Researcher: The target is the ethanolamine utilization protein EutQ from Pseudomonadota: MSVVVHFKSSDRVFEPYGESSDKASISRLVGPGLSKSMGAGVARFDGCSIAWTVLYDELIVTLEGTFRLRVGDAVHECAPGDVLWIPAHTPLHYEGDGATVFYALSPVDWRQRAERADNG
The starting antibody Fv is: VH: QVQLVQSGAEVKKPGSSVKVSCKASGGSFSGLLIHWVRQAPGQGLEWMGIILTRIGRTYYNQRFKGRVTITADESTSTAYMELSSLRSEDTAVYYCARLVDPYEREDYEDVWGQGTLVTVSS VL: DIVMTQTPLSLSVTPGQPASISCRSSQSLFHFHVGNALHWYLQKPGQSPQLLIYEVSKRYSGVPDRFSGSGSGTDFTLKISRVEAEDVGVYYCMQDLLTPVTFGQGTKLEIK

The two are predicted to dock like this:
């Protein structure tokens, strides 16, 4: 049964993110246990460059500091209030200077969809 | 705390089907990601599939293509795995499991059922 | 499929001595929204698998501190600083980054 969930910023807990524990952290809010379609959370980046190719569409809103998205030779430098839309299959680097971002993505079950040949 | 209790051992003939149940109790079942994993005698662990109850979708290991069906009944907090066209190679212990999930931070529970031995012999 | 390769497949250890088990994945298990999707399980004789270490290095509740995990990318290690009799069983690494979820072949640990 789906209900409205209020994620208060005062309750937010950030977890260190892999081996970049002092430079990146994440607070995962919405996942497949809660939503049928979207994932969402808040992340922080400070002096790191995290390479990845997204397997989902993603929206990122910069809340604090400077967020940067590197796509090949292009760099998208974002101030608070800026929004990026990132289509699936974009190879990129997430970077930042004291950055806090909100992200939303779809589909929420992207991990299960990666091998589509056998998915009923 | 959540417990997963599975149905009892079964002896089946080749070509038949088996349906194993996995009942959750002592906690929340809503939004659970229920995995099924099997282990042949003396062998390693083999993932069979997952049901995402919130989404209402099921994903299967391609090695079992067409033979496995995973379902859930939220009203009884029970998941099911049905394996059809049984062969002697399907003799194994079958587990249901709720694995640690990054999005269930306050409920970082890794819970396995006790296992269900299915023996396929002629 | 992401292939998980464990070494050694069998390990015989004198009580009180250290043990080390390696796991290699066929692709990186690190992901921005998920973290490090590499986990270690122990299956004691006659029991269901039990989680020891999740996300490479995080000890699961109730797991003794003699168990530690490390690694990154595709190469991961489980260490037992001082093996005890209760540590006997089969150790599996597991990835859940992408389906199908895959396990290593297992490492059987015995006391000699």
């Amino acid at each position: 049964m789906s209900v409205v969930v209020h994620f208060k910023s005062s309750d937010r807990v950030f977890e260190p993110y892999g081996e970049s524990s002092d430079k990146a952290s994440i607070s995962r809010l919405v996942g497949p246990g809660l939503s049928k379609s979207m994932g969402a959370g808040v992340a922080r980046f400070d002096g790191c460059s995290i390479a990845w190719t997204v397997l989902y569409d993603e929206l990122i809103v910069t809340l604090e500091g400077t967020f940067r998205l590197r796509v090949g030779d292009a760099v998208h430098e974002c101030a608070p209030g800026d929004v990026l839309w990132i289509p699936a299959h974009t190879p990129l680097h997430y970077e930042g200077d004291g950055a806090t971002v909100f992200y939303a993505l779809s589909p929420v079950d992207w991990r299960q969809r990666a091998e589509r040949a056998d998915n009923g | 705390q959540v417990q997963l209790v599975q149905s009892g051992a079964e002896v089946k003939k080749p070509g038949s089907s088996v349906k194993v149940s996995c009942k959750a109790s002592g906690g929340s079942f809503s939004g659970l990601l229920i995995h099924w994993v099997r282990q042949a005698p003396g062998q390693g662990l083999e993932w069979m599939g997952i049901i995402l109850t919130r989404i209402g979708r099921t994903y299967y290991n391609q090695r079992f293509k067409g033979r496995v069906t995973i379902t859930a009944d939220e009203s009884t907090s029970t998941a099911y795995m049905e394996l059809s066209s049984l062969r002697s190679e399907d003799t194994a212990v079958y587990y249901c499991a709720r694995l640690v999930d990054p999005y269930e931070r306050e409920d970082y529970e890794d819970v396995w059922g006790q296992g269900t031995l299915v023996t396929v012999s002629s | 499929d992401i292939v998980m390769t464990q070494t050694p497949l069998s390990l015989s250890v004198t009580p009180g001595q250290p043990a080390s088990i390696s796991c290699r994945s066929s692709q990186s298990l690190f992901h921005f929204h998920v973290g490090n999707a590499l986990h270690w399980y122990l299956q004691k004789p006659g029991q269901s698998p039990q989680l020891l270490i999740y996300e490479v290095s995080k000890r699961y509740s109730g797991v003794p501190d003699r168990f530690s995990g490390s690694g990154s990318g595709t190469d991961f290690t489980l260490k037992i600083s001082r093996v005890e009799a209760e540590d006997v069983g089969v150790y599996y690494c597991m990835q859940d980054l992408l389906t199908p979820v895959t396990f290593g072949q297992g490492t059987k640990l015995e006391i000699k």
Where do they meet?

Modeller: Numbering is sequential along each chain; H: and L: mark the binder's heavy and light chains, and unprefixed residues are the target's. CDR-L1 enters an aromatic pocket around Y17, W52 and Y56. CDR-H3 lies by E15 and R28, CDR-H2 by K36 and D109, and CDR-L3 against the W110–Q112 helix. Every structure and effect here comes from computational prediction, not measurement.

Researcher: Is the variant with H:S30->Q and H:R105->W going to bind worse?

Modeller: No, about equally, the prediction says. The glutamine only grazes M1. The tryptophan gives up arginine's E15 salt bridge and hydrogen bonds to the V13 and R28 backbones. Neither replacement is kept.

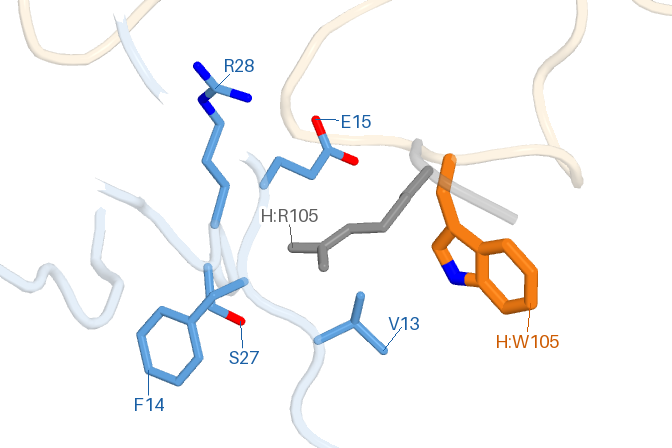
H:R105->W near V13, E15 and R28, with the old side chain gray, the new orange and target residues blue. Dashes in these pictures mark polar contacts in a single prediction; the description keeps to bonds found in a majority of the models.

Researcher: With H:S30->L, is binding tightened or loosened?

Modeller: Seemingly neither, as modelled. Serine has no lasting contact, while leucine rests against M1, perhaps too mobile a chain end to offer much. Serine stays.

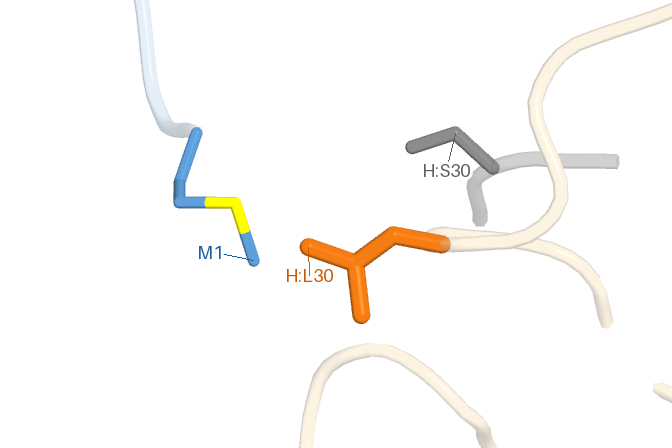
H:S30->L beside M1.

Researcher: True or false: H:R105->Y would boost affinity.

Modeller: False; predicted affinity stays level. Tyrosine trades arginine's polar bonds for contact with F7, suggesting those bonds are replaceable. Arginine stays.

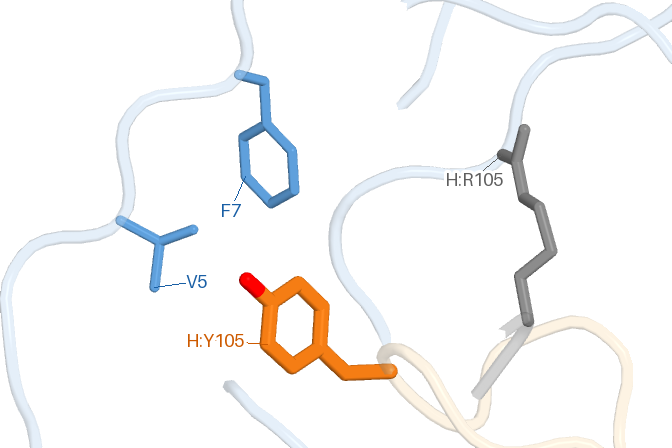
H:R105->Y near V5 and F7, with the old binder overlaid on the new pose.

Researcher: Evaluate H:R57->T: better binder, worse, or equivalent?

Modeller: Equivalent in the prediction, so it is set aside. Threonine loses the D109 salt bridge but also removes a positive charge near R113, and these effects may cancel.

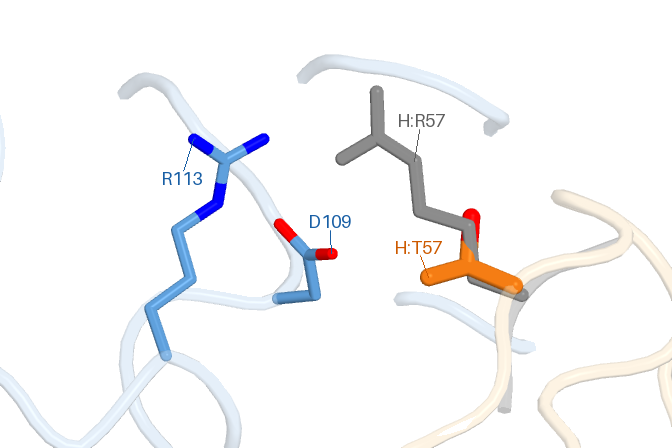
H:R57->T near D109 and R113.

Researcher: Compared with the best design so far, does L:H31->D improve binding?

Modeller: Yes, predicted binding improves, and it is kept. Like histidine, aspartate sits against W52, Y56 and W110 and hydrogen-bonds to Y56. It loses a backbone bond to Y17 but gains a hydrogen bond to W52. A carboxylate plausibly suits these two donors, the indole NH and the phenolic hydroxyl.

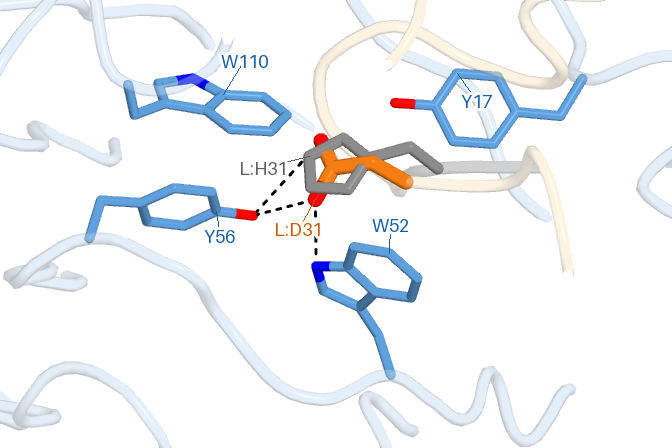
L:H31->D among Y17, W52, Y56 and W110.

Researcher: Is the L:F30->T variant going to bind worse?

Modeller: No, it is expected to bind about equally. Phenylalanine lies against Y17 and I50; threonine meets W52 instead, which may compensate. Phenylalanine stays.

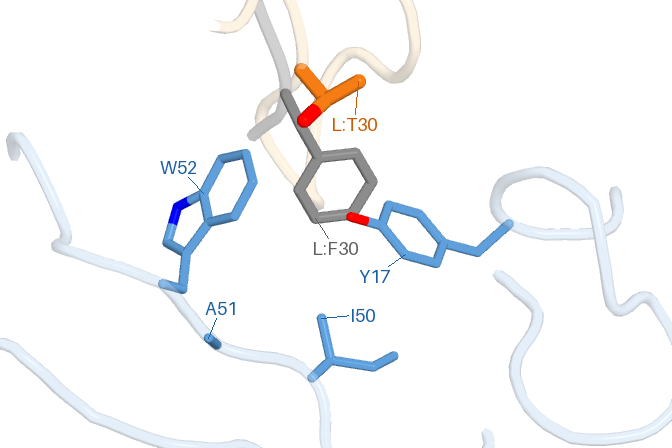
L:F30->T near Y17, I50 and W52.

Researcher: Does L:V56->I tighten or loosen binding?

Modeller: Neither, by the look of the prediction. Both side chains lack a stable target contact, so the extra carbon probably has nothing to grip. Valine stays.

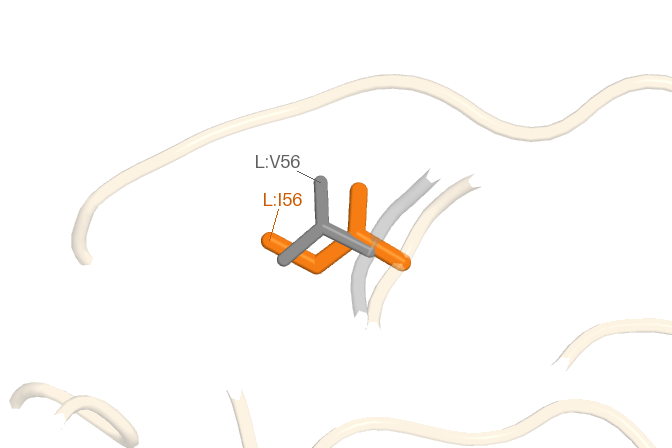
L:V56->I, with no target residue close enough to draw.

Researcher: True or false: H:Y103->G would raise affinity.

Modeller: False; computed affinity holds level, so tyrosine stays. Its ring covers R28, V30 and G31 and hydrogen-bonds to the target's Y103, whereas glycine only skims that surface. New backbone bonds from H:P102 and L:V34 to R28 may offset the loss.

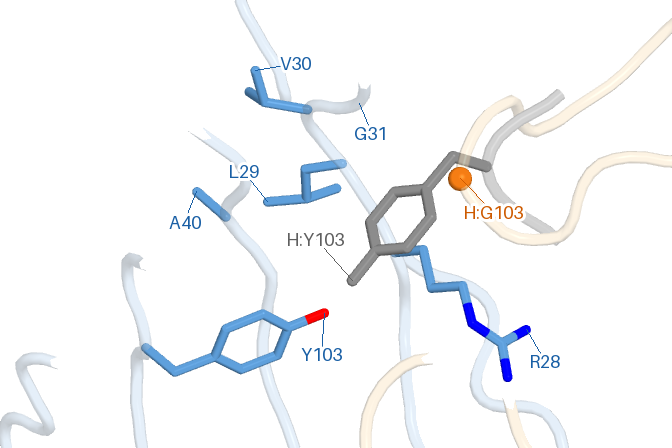
H:Y103->G near R28, V30, G31 and the target's Y103.

Researcher: Does H:I55->V make a better, worse or equivalent binder?

Modeller: A better one, as predicted, and it carries forward. Isoleucine touches K36 and D109; valine touches K36 and P32, while H:R54 gains contact with S35. The smaller branched side chain may settle more easily against this target loop.

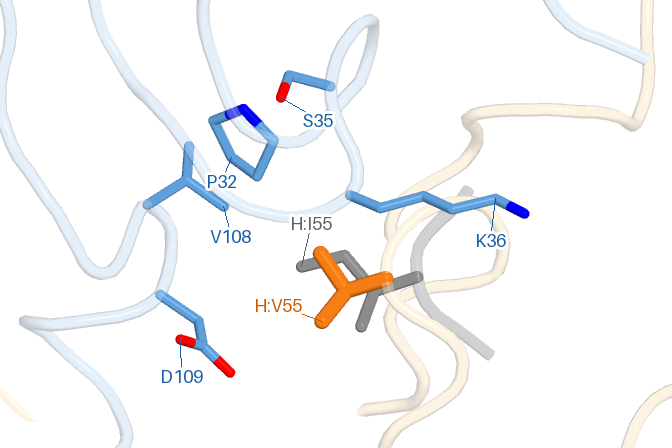
H:I55->V near P32, K36 and D109.

Researcher: Does H:T58->P improve binding over the best design so far?

Modeller: No, predicted binding declines, so it is dropped. Neither residue steadily contacts the target, but H:V55 loses P32. Proline restricts the backbone and lacks an amide hydrogen, so it may distort CDR-H2.

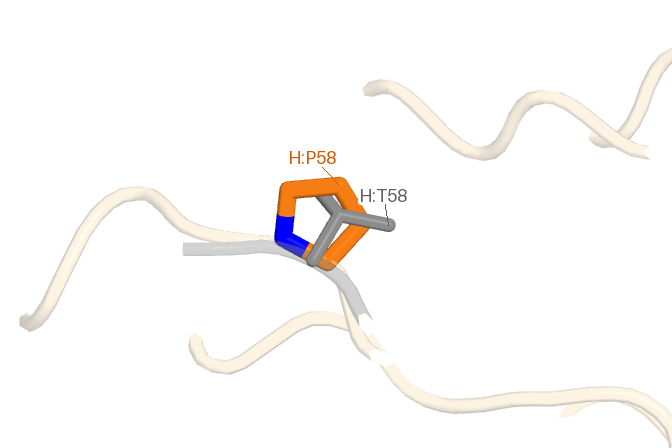
H:T58->P, with no target residue within drawing range.

Researcher: Will L:D31->L together with L:L97->Y bind worse?

Modeller: Yes, worse in the prediction, and both are discarded. L:L31 retains contact with W52 but loses aspartate's hydrogen bonds and its contacts with Y56 and W110. L:Y97 makes a backbone bond to R111, which leucine only brushed. The lost aspartate bonds are a plausible cause, though neither replacement is tested alone.

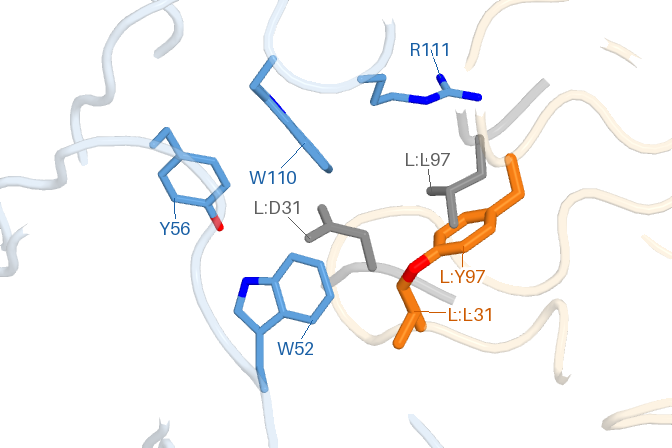
L:D31->L and L:L97->Y near W52, Y56, W110 and R111.

Researcher: With L:V101->Y, is binding tightened or loosened?

Modeller: Loosened, going by the prediction, so valine stays. Tyrosine adds a hydrogen bond to Q112 where valine has no regular partner. The contacts don't explain the decline.

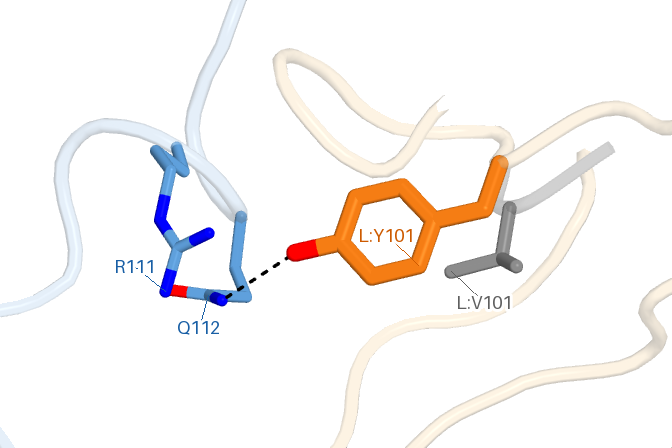
L:V101->Y near R111 and Q112.

Researcher: True or false: H:L52->Y would boost affinity.

Modeller: True, predicted affinity goes up, and it is adopted. Leucine touches only Q112. Tyrosine keeps that contact, hydrogen-bonds to Q112 and reaches P32 and G33, while H:R57 gains a bond to the K36 backbone. A ring with a polar tip seems suited to spanning loop and helix.

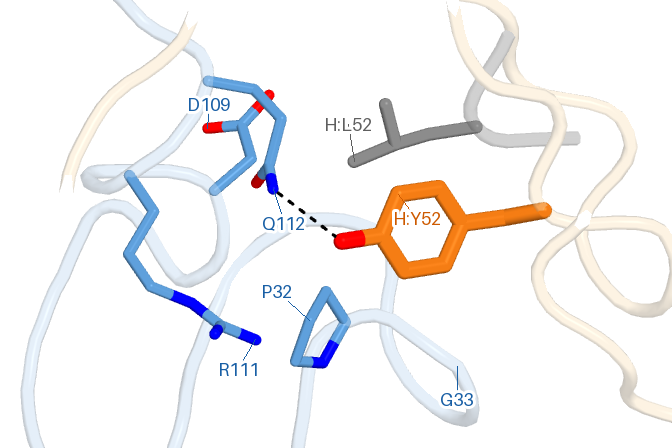
H:L52->Y near P32, G33 and Q112.

Researcher: Evaluate H:Y108->K with L:T99->A: better, worse, or equivalent?

Modeller: A better predicted binder, so both are kept. Where tyrosine has no persistent contact, lysine takes over the E15 salt bridge from H:R105, despite lying near the positive R28. Alanine loses one of threonine's hydrogen bonds to R111 but preserves their backbone pairing and the Q112 contact. Neither replacement can be credited separately.

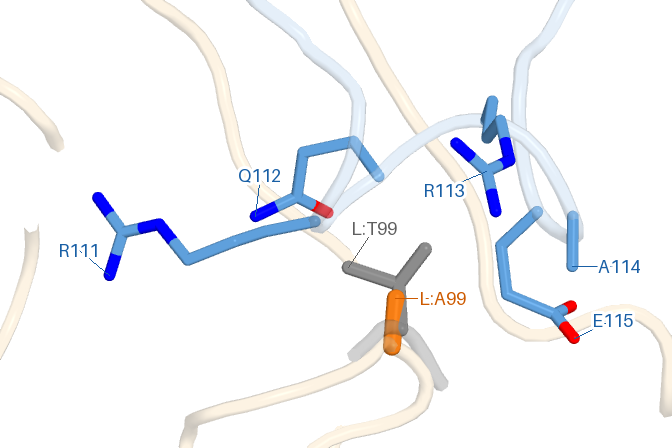
L:T99->A near R111 and Q112.

Researcher: Against the best design so far, does L:F30->S improve binding?

Modeller: No, predicted binding falls sharply, and it is rejected. Phenylalanine now nestles against Y17, I50 and W52. Serine scarcely reaches Y17 and W52, and L:F32 and L:H33 lose W52 too. Threonine's extra methyl may explain why it is tolerated, though that trial uses an earlier design.

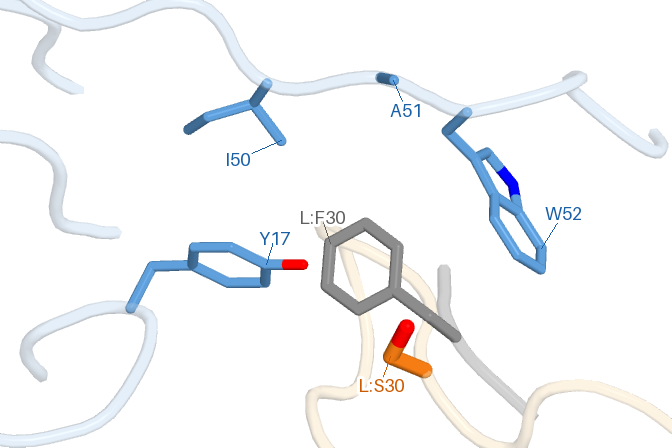
L:F30->S near Y17, I50 and W52.

Researcher: Which design is best overall?

Modeller: The one combining L:H31->D, H:I55->V, H:L52->Y, H:Y108->K and L:T99->A. It has a confidently modelled interface and is predicted to bind far better than the start: VH: QVQLVQSGAEVKKPGSSVKVSCKASGGSFSGLLIHWVRQAPGQGLEWMGIIYTRVGRTYYNQRFKGRVTITADESTSTAYMELSSLRSEDTAVYYCARLVDPYEREDKEDVWGQGTLVTVSS VL: DIVMTQTPLSLSVTPGQPASISCRSSQSLFDFHVGNALHWYLQKPGQSPQLLIYEVSKRYSGVPDRFSGSGSGTDFTLKISRVEAEDVGVYYCMQDLLAPVTFGQGTKLEIK

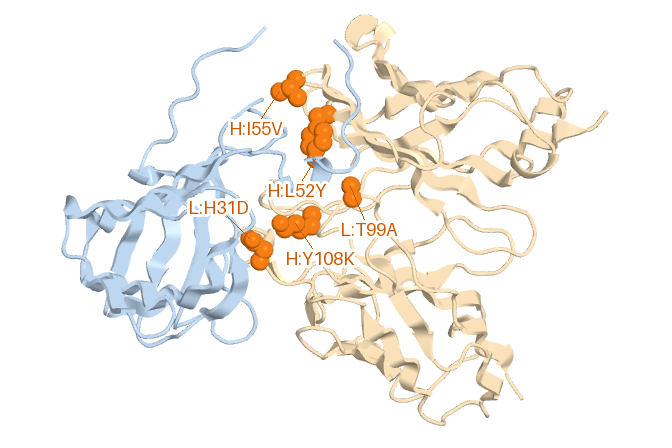
The final complex, with the target pale blue, the binder pale orange and the changed side chains as orange spheres.

Researcher: What does this target want from a binder?

Modeller: The predictions favor a well-filled aromatic pocket: L:D31 accepting hydrogen bonds from W52 and Y56, with nonpolar contact from L:F30. The rings of L:F32 and L:H33 also sit there, though they are never varied.

Along the P32–K36 loop, they favor compact H:V55 and aromatic H:Y52, which bridges to Q112. Positive H:K108 by E15 and small L:A99 by the helix are favored as a pair, while H:R57, H:Y103 and H:R105 tolerate the replacements tried.

They disfavor serine in place of L:F30, proline in place of H:T58, and L:D31->L paired with L:L97->Y. They also disfavor tyrosine in place of L:V101, even though it adds a hydrogen bond.